The target is the ribonuclease VapC from unclassified Betaproteobacteria, and the binder is a 120-residue nanobody. All structures and binding effects described here come from a model and have not been measured.

Target sequence: MLVDTGPLVALFHARDRHHEAAKAILQSNPAALVSTWPVITEACHFLGQAGKRALLAFIRRGGLRLEGLTVDDVPQIDELLVRYEKMDFADATLVLAAEKTGISEIFTVDRRDFETHRTRSGRRFRLLLA

Starting binder: QVQLQESGGGLVQAGGSLRLSCAASGSILRLFPVGWYRQAPGKEREQVAGIDLVDDTTYADSVKGRFTISRDNDTVYLQMNSLKPEDTAVYYCAAALPFGTLSEEDFDYWGQGTQVTVSS

A model of the two together, with the target as the first chain:
């Protein structure tokens, strides 16, 4: 499943309001975790140094796979930002990662962020909500 | 379901050594914080040692300098040296979901335990 900023912050910050809900989603969904570097950057903005180190160690140990970006991806990211006026860059990279991987499940804490988004082929996302 | 399994327990004379191992299905011990706990009859369960995702370790004061926790990919070890009769207990390994504390309430997976008996 693709993983948004909210669940990453919730998992790596024990006092986050979504911490227990995010843990429950991981325990009930054994699927491989996938995200993007822009999402990691956002998550690190909200984490203290211990949380950042734990998140990076989790990535290094293979707990979260990161889908890469190249300059060749910029036209599709621009198309998403035009199509969705309020979409931020990290969300655009997750929609792109969904397109590249064929993954349609998104782990998030806010239904509104991905409820209306579609792939280039018109495919909907299945939301796992913490 | 994740299952943790301890091994390496047994009977040993005071001053001796044992090495406990913890194994699990999947990648749990590679991806999560791990702790060793012990419980003697009629006593509360206590943390003996812990290792987090960045390999920082913690130890109970009663075992510092004698016990060493380590991790090798999907296996966690507790090397117990200079054993004393008061180290006699059931030893449990436990794993927590991925975040930076080693508090007992955060451990979601527990092994069945392995008996360690230290004779005088």
């Amino acid at each position: 499943m693709l993983v948004d900023t909210g669940p990453l912050v919730a998992l790596f910050h024990a006092r986050d309001r979504h911490h227990e809900a995010a843990k429950a989603i991981l325990q009930s969904n054994p699927a491989a975790l996938v995200s993007t570097w822009p999402v990691i950057t956002e998550a690190c903005h909200f984490l203290g140094q211990a949380g950042k180190r734990a998140l990076l160690a989790f990535i290094r140990r293979g707990g979260l796979r990161l889908e890469g970006l190249t300059v060749d991806d910029v036209p599709q990211i621009d198309e998403l930002l035009v199509r969705y006026e309020k979409m931020d860059f990290a969300d655009a990279t997750l929609v792109l990662a969904a397109e590249k991987t064929g993954i349609s499940e998104i782990f998030t804490v806010d239904r509104r962020d991905f409820e209306t988004h579609r792939t280039r082929s018109g495919r909907r996302f299945r939301l796992l909500l913490a | 379901q994740v299952q943790l399994q301890e091994s390496g327990g047994g009977l040993v004379q005071a001053g001796g050594s044992l090495r406990l191992s913890c194994a699990a299905s999947g990648s749990i011990l590679r991806l999560f914080p791990v702790g060793w706990y012990r419980q003697a009859p009629g006593k509360e369960r206590e943390q003996v040692a812990g290792i987090d995702l960045v390999d920082d370790t913690t130890y109970a004061d009663s075992v510092k300098g004698r016990f060493t926790i380590s991790r090798d990919n999907d296996t966690v070890y507790l090397q117990m040296n200079s054993l004393k009769p008061e180290d006699t207990a059931v030893y449990y390994c436990a794993a927590a979901l991925p975040f930076g504390t080693l508090s007992e309430e955060d451990f979601d997976y527990w092994g069945q335990g392995t008996q360690v008996t230290v004779s005088s």

Numbering is sequential along each chain, with no antibody scheme applied.

The starting design sits on a largely helical surface. In CDR1 and CDR2, binder Leu31 and Leu53 lie against target Phe58, while Asp55 and Asp56 form salt bridges with target Arg61 and Arg53, respectively. In CDR3, binder Phe99 meets target Phe12 and Asp108 pairs with target Lys23. Each variant is built on and compared with the reference, the best design up to that point.

## Variant 1: L31F/D108L

Binder Leu31 rests on target Phe58, Arg61 and Gly63, and binder Asp108 makes the salt bridge to target Lys23. L31F/D108L seems to enhance predicted affinity, and becomes the reference.

Phe31 keeps the old contacts and adds target Pro30, Ala31 and Gly62. Leu108 lies along target Lys23, Leu26 and Gln27, with a backbone hydrogen bond to Gln27. Broader nonpolar contact probably outweighs the lost charge pair, though neither substitution can be credited alone.

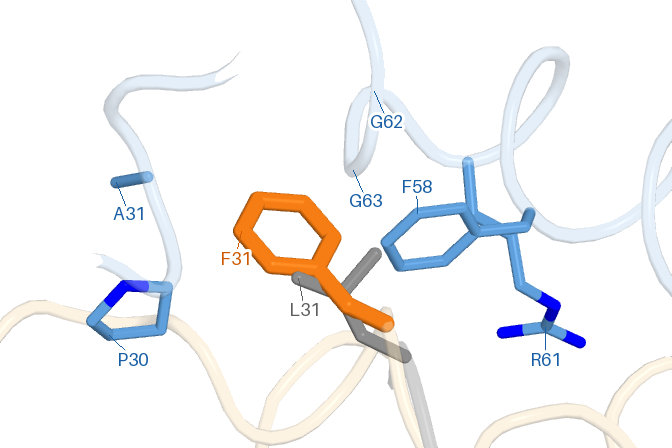
L31F near target Pro30, Phe58, Arg61 and Gly63, with the old side chain gray, the new one orange and target residues blue. Throughout, dashed lines are the polar contacts of just the one model drawn; the discussion ignores those that don't recur across predictions.

## Variant 2: F99G/Y109W

Binder Phe99 contacts target Leu11 and Phe12, while binder Tyr109 lies on target Gln27 and hydrogen-bonds to its backbone. On the matter of F99G/Y109W, modelled binding improves, and both substitutions carry forward.

Trp109 keeps that bond and extends to target Pro30. Gly99 only grazes the surface, but binder Pro98 now meets target Phe12. The larger ring, a resettled loop or both may account for the gain.

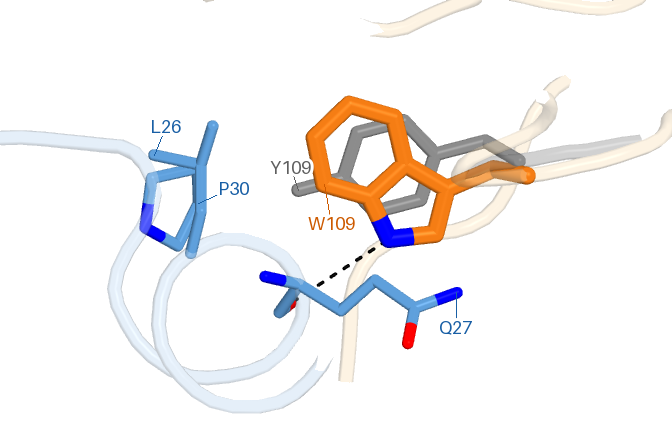
Y109W beside target Leu26, Gln27 and Pro30.

## Variant 3: L53D/G99S

Binder Leu53 covers target Ala57, Phe58 and Arg61, while binder Gly99 brushes target Leu11, Phe12 and Ala54. The binder bearing L53D/G99S is predicted to engage the target far less tightly than the reference does.

Asp53 keeps a backbone hydrogen bond to target Arg61 but packs only against Ala57, and binder Phe31 loses target Phe58. Ser99 makes little contact. A carboxylate is probably costly to bury on this nonpolar patch.

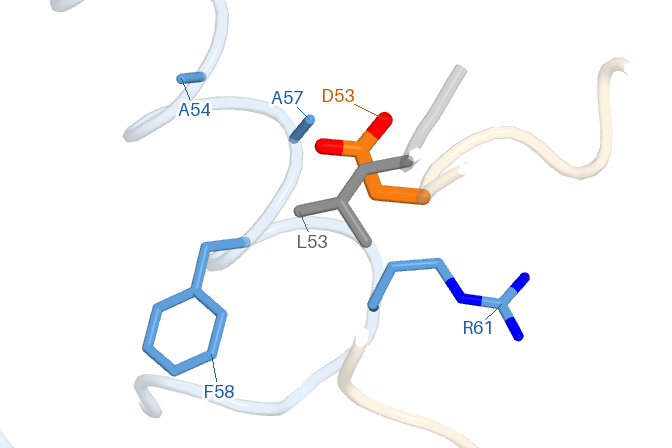
L53D among target Ala54, Ala57, Phe58 and Arg61.

## Variant 4: F31I/F32L

Binder Phe31 spans target Phe58 and Arg61 through Gly63, and binder Phe32 touches target Leu26. Under F31I/F32L, computed affinity moves downward.

Ile31 misses target Gly62, Leu32 finds no stable partner, and binder Leu53 loses packing against target Ala57 and Arg61. The smaller side chains apparently cannot match the reach of the rings.

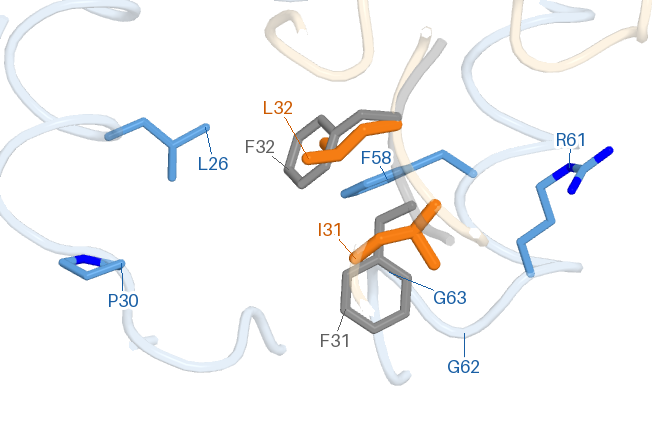
F31I/F32L with target Leu26, Phe58, Arg61 and Gly62.

## Variant 5: D106F/L108E

Binder Asp106 skims target His19 and Lys23, and binder Leu108 holds target Gln27 through packing and a backbone hydrogen bond. Given D106F/L108E, the model would expect diminished binding.

Phe106 reaches target Ala14 and Arg15. Glu108 forms a salt bridge with target Lys23 but releases Gln27, and binder Leu53 again loses contacts. The new interactions seem not to repay the lost packing.

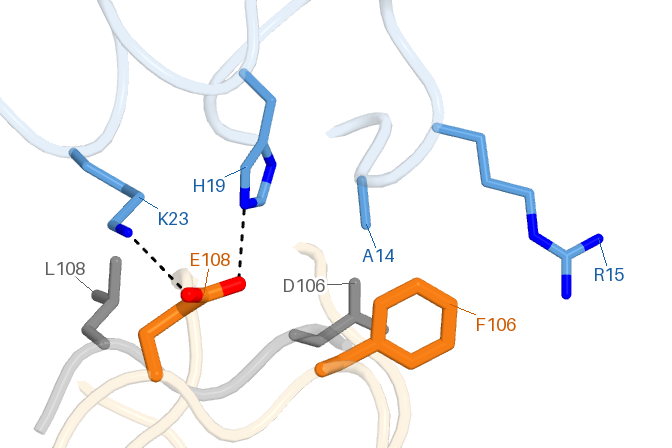
D106F/L108E near target Ala14, Arg15, His19 and Lys23, with the old binder laid onto the new pose.

## Variant 6: V54L/L97S

Binder Val54 only just reaches target Ala57, and binder Leu97 rests on target His19 and Lys23. Probably, V54L/L97S leaves the modelled binder holding the target more tightly, and it becomes the reference.

Leu54 packs against target Arg53. Ser97 stays on target Lys23, which gains a salt bridge from binder Asp106 and packing from binder Leu108. Leucine may supply useful reach while serine frees room around the lysine.

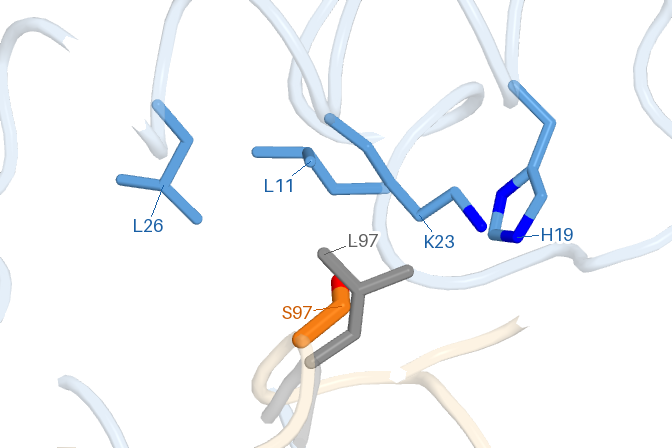
L97S near target Leu11, His19, Lys23 and Leu26.

## Variant 7: E105D/F107Y

Binder Glu105 hydrogen-bonds to target Lys23 through its backbone, and binder Phe107 has no lasting target contact. E105D/F107Y seems to leave predicted affinity about intact, so the reference stays.

Asp105 keeps the bond and Tyr107 merely brushes target Lys23. Both side chains appear peripheral, which would explain the tolerance.

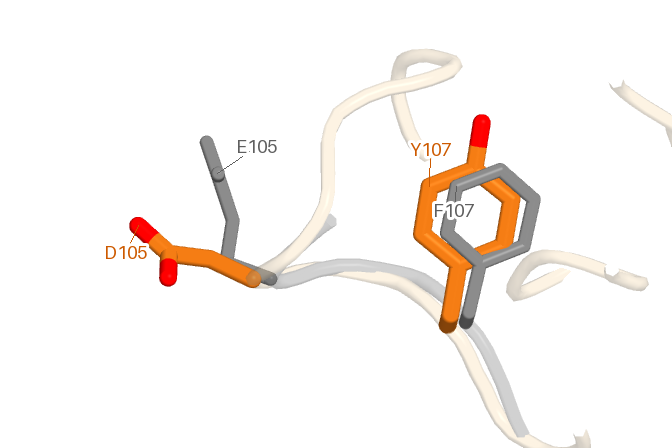
E105D/F107Y, with no target residue close enough to be drawn.

## Variant 8: P98L/L108R

Binder Pro98 sits against target Phe12, Leu26 and Phe58, and binder Leu108 against target Lys23, Leu26 and Gln27. With P98L/L108R, predicted binding suffers badly.

The model cannot place this binder reliably, so there are no contacts to interpret. Losing proline could loosen the loop, and arginine could be repelled by target Lys23, but both ideas are conjecture.

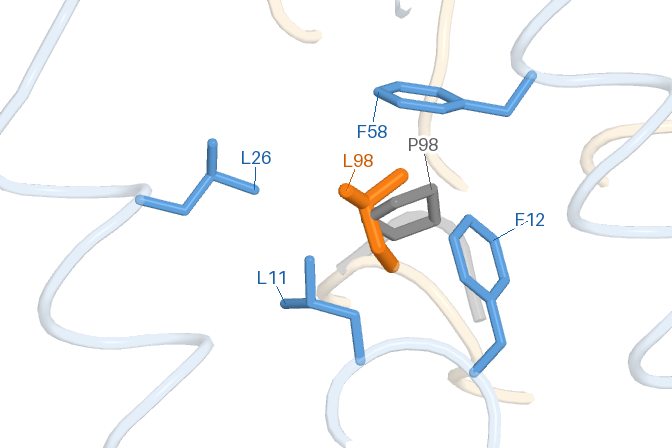
P98L with target Leu11, Phe12, Leu26 and Phe58.

## Variant 9: L53P/S97A

Binder Leu53 lies across target Ala57, Phe58 and Arg61, and binder Ser97 touches target Lys23. The binder bearing L53P/S97A is expected to engage the target less tightly than the reference does.

Pro53 retains the backbone bond to target Arg61 but none of the packing, while Ala97 still touches target Lys23. The loss of leucine's contacts is the likelier cause.

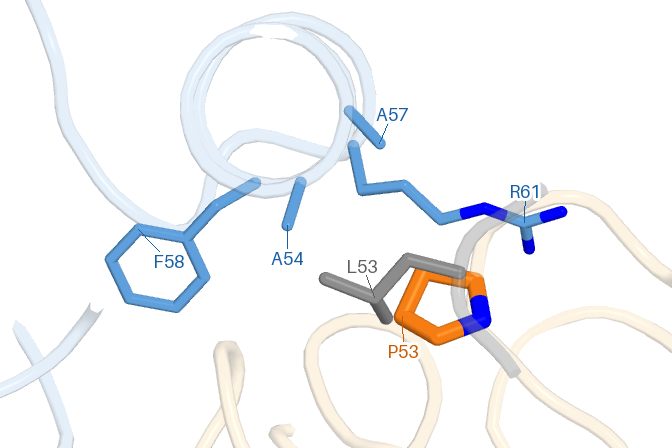
L53P beside target Ala54, Ala57, Phe58 and Arg61.

## Variant 10: D52N/L108V

Binder Asp52 is at the edge of contact with target Arg61, and binder Leu108 lines target Lys23, Leu26 and Gln27. Under D52N/L108V, computed affinity moves sharply downward.

Asn52 makes no persistent contact. Val108 keeps target Lys23 and Gln27 but misses Leu26, which binder Pro98 also loses. Shorter reach and the removal of a negative charge near target Arg61 may both matter, though these modest changes do not fully explain so large a fall.

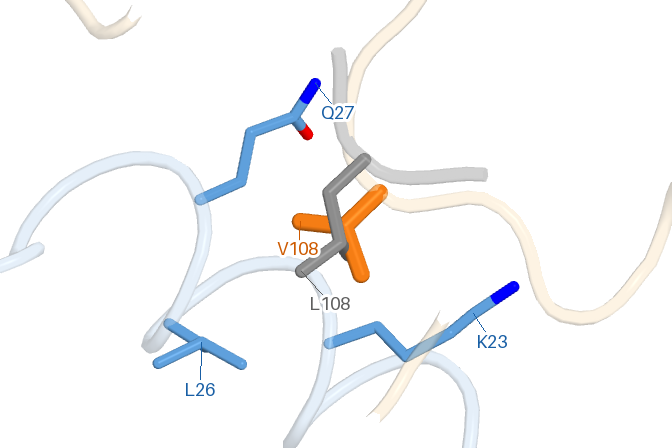
L108V against target Lys23, Leu26 and Gln27.

## Variant 11: L102F/E105D

Binder Leu102 stays clear of the target, and binder Glu105 makes its backbone bond to target Lys23. Given L102F/E105D, the model would expect essentially unaltered binding, and the reference is kept.

Phe102 also finds no partner, and Asp105 again preserves the bond, consistent with an interaction that does not depend on side-chain length.

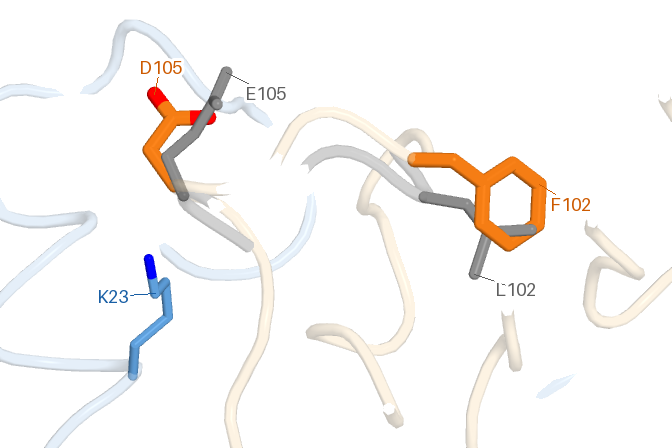
L102F/E105D with target Lys23.

## Variant 12: G99L/L108D

Binder Gly99 lightly touches target Leu11 and Phe12, while binder Leu108 packs along target Lys23, Leu26 and Gln27. Probably, G99L/L108D leaves the modelled binder holding the target much less tightly.

Leu99 gains packing on target Phe12, but Asp108 keeps only a salt bridge to target Lys23. Binder Val2 and Ile28 also leave target Pro30. Once more, a charge pair seems a poor exchange for leucine's packing.

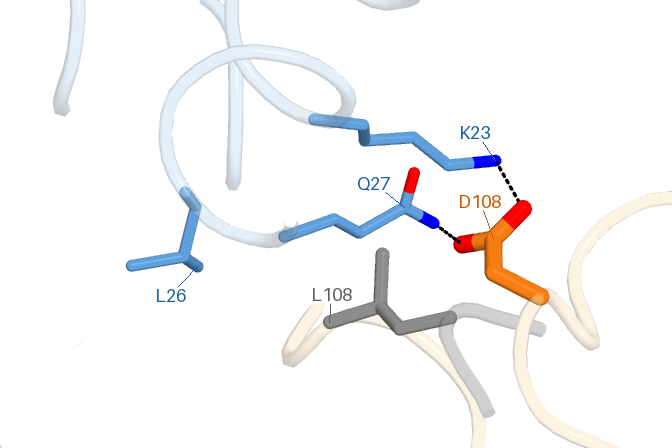
L108D near target Lys23, Leu26 and Gln27.

## Variant 13: F32V/L108S

Binder Phe32 and Leu108 both contact target Leu26, and the latter also touches target Lys23 and Gln27. F32V/L108S seems to diminish predicted affinity greatly.

Val32 hardly reaches target Leu26, and Ser108 offers only a hydrogen bond to target Lys23. Shrinking both side chains probably leaves that nonpolar spot poorly covered.

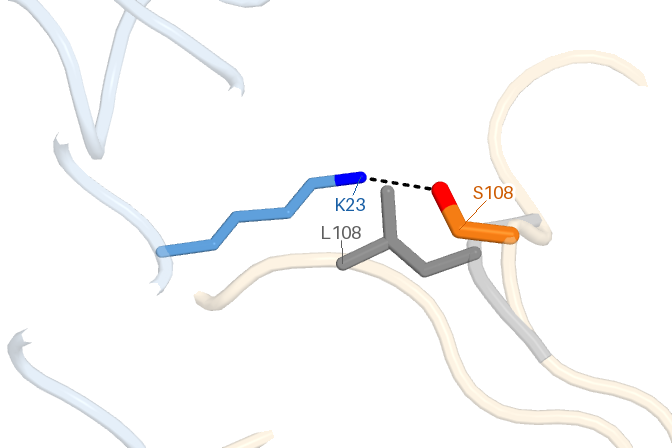
L108S near target Lys23, with the old binder laid onto the new pose.

## Variant 14: L53V/L54I

Binder Leu53 contacts target Ala57, Phe58 and Arg61, and binder Leu54 lies on target Arg53. On the matter of L53V/L54I, modelled binding suffers heavily.

Ile54 keeps target Arg53. Val53 packs on target Ala54 and Ala57 but no longer on Phe58 or Arg61, although the backbone bond survives. Together with the aspartate and proline results, this suggests that the position needs leucine's reach as well as its nonpolar character.

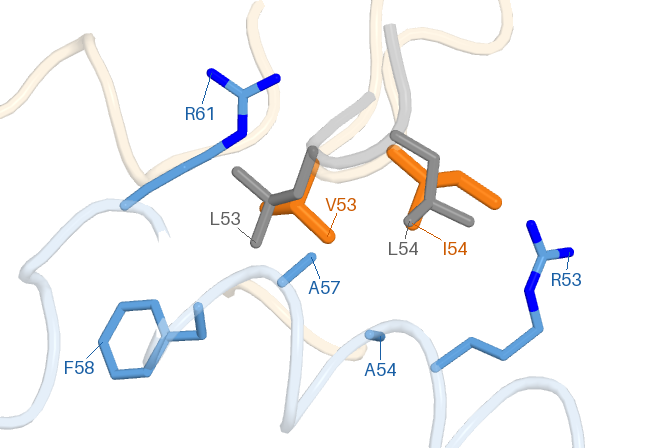
L53V/L54I with target Arg53, Ala54, Ala57, Phe58 and Arg61.

## Variant 15: G99F/L108D

Binder Gly99 grazes target Leu11 and Phe12, and binder Leu108 covers target Lys23, Leu26 and Gln27. The binder bearing G99F/L108D is predicted to engage the target far less tightly than the reference does.

No dependable binding mode emerges. Both residues were present in the starting design, so their effect may depend on the substitutions made since. L108D, shared with variant 12, is a plausible contributor.

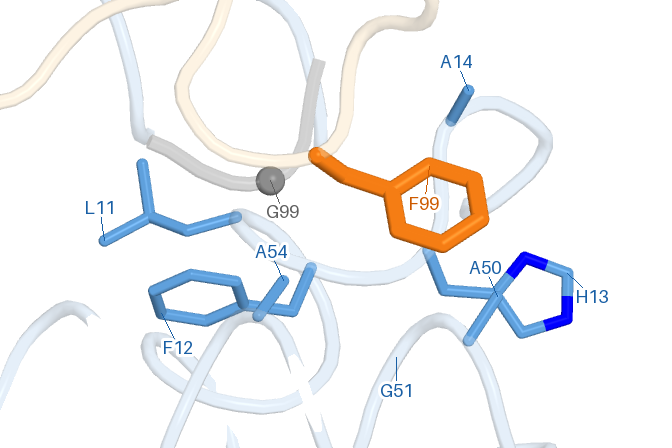
G99F near target Leu11, Phe12, His13 and Ala54.

## What the predictions favor

The best design overall is variant 6, carrying L31F/V54L/L97S/F99G/D108L/Y109W. It is predicted to bind far better than the start, and the model is confident in its interface.

Final binder: QVQLQESGGGLVQAGGSLRLSCAASGSILRFFPVGWYRQAPGKEREQVAGIDLLDDTTYADSVKGRFTISRDNDTVYLQMNSLKPEDTAVYYCAAASPGGTLSEEDFLWWGQGTQVTVSS

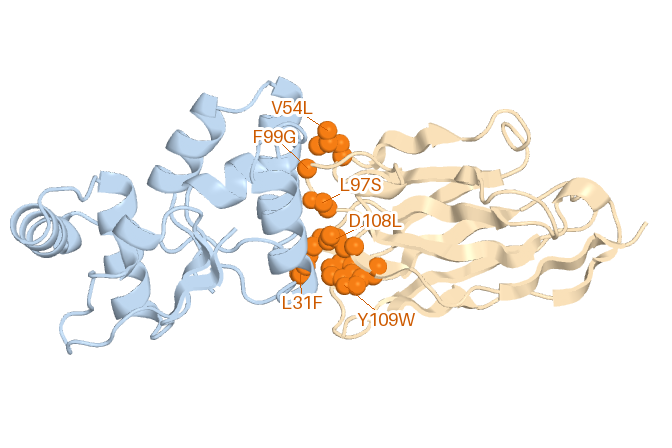
The whole final complex, with the target pale blue, the binder pale orange and side chains that differ from the start as orange spheres.

The predictions favor close nonpolar coverage of two neighboring regions, although substitutions came in pairs and individual roles remain inferences. Around target Phe58 and Arg61, they favor phenylalanine at binder position 31 and leucine at 53, with Leu54 reaching target Arg53 and Asp55 pairing with target Arg61. Along target Lys23, Leu26, Gln27 and Pro30, they favor leucine at binder position 108, tryptophan at 109 and phenylalanine at 32. Binder Pro98 links the regions, flanked by small residues at 97 and 99.

Conservative changes at binder positions 102, 105 and 107 appear tolerated. The predictions argue against shortening or charging the leucines at 53 and 108, shrinking the CDR1 rings, or giving up packing for a salt bridge to target Lys23.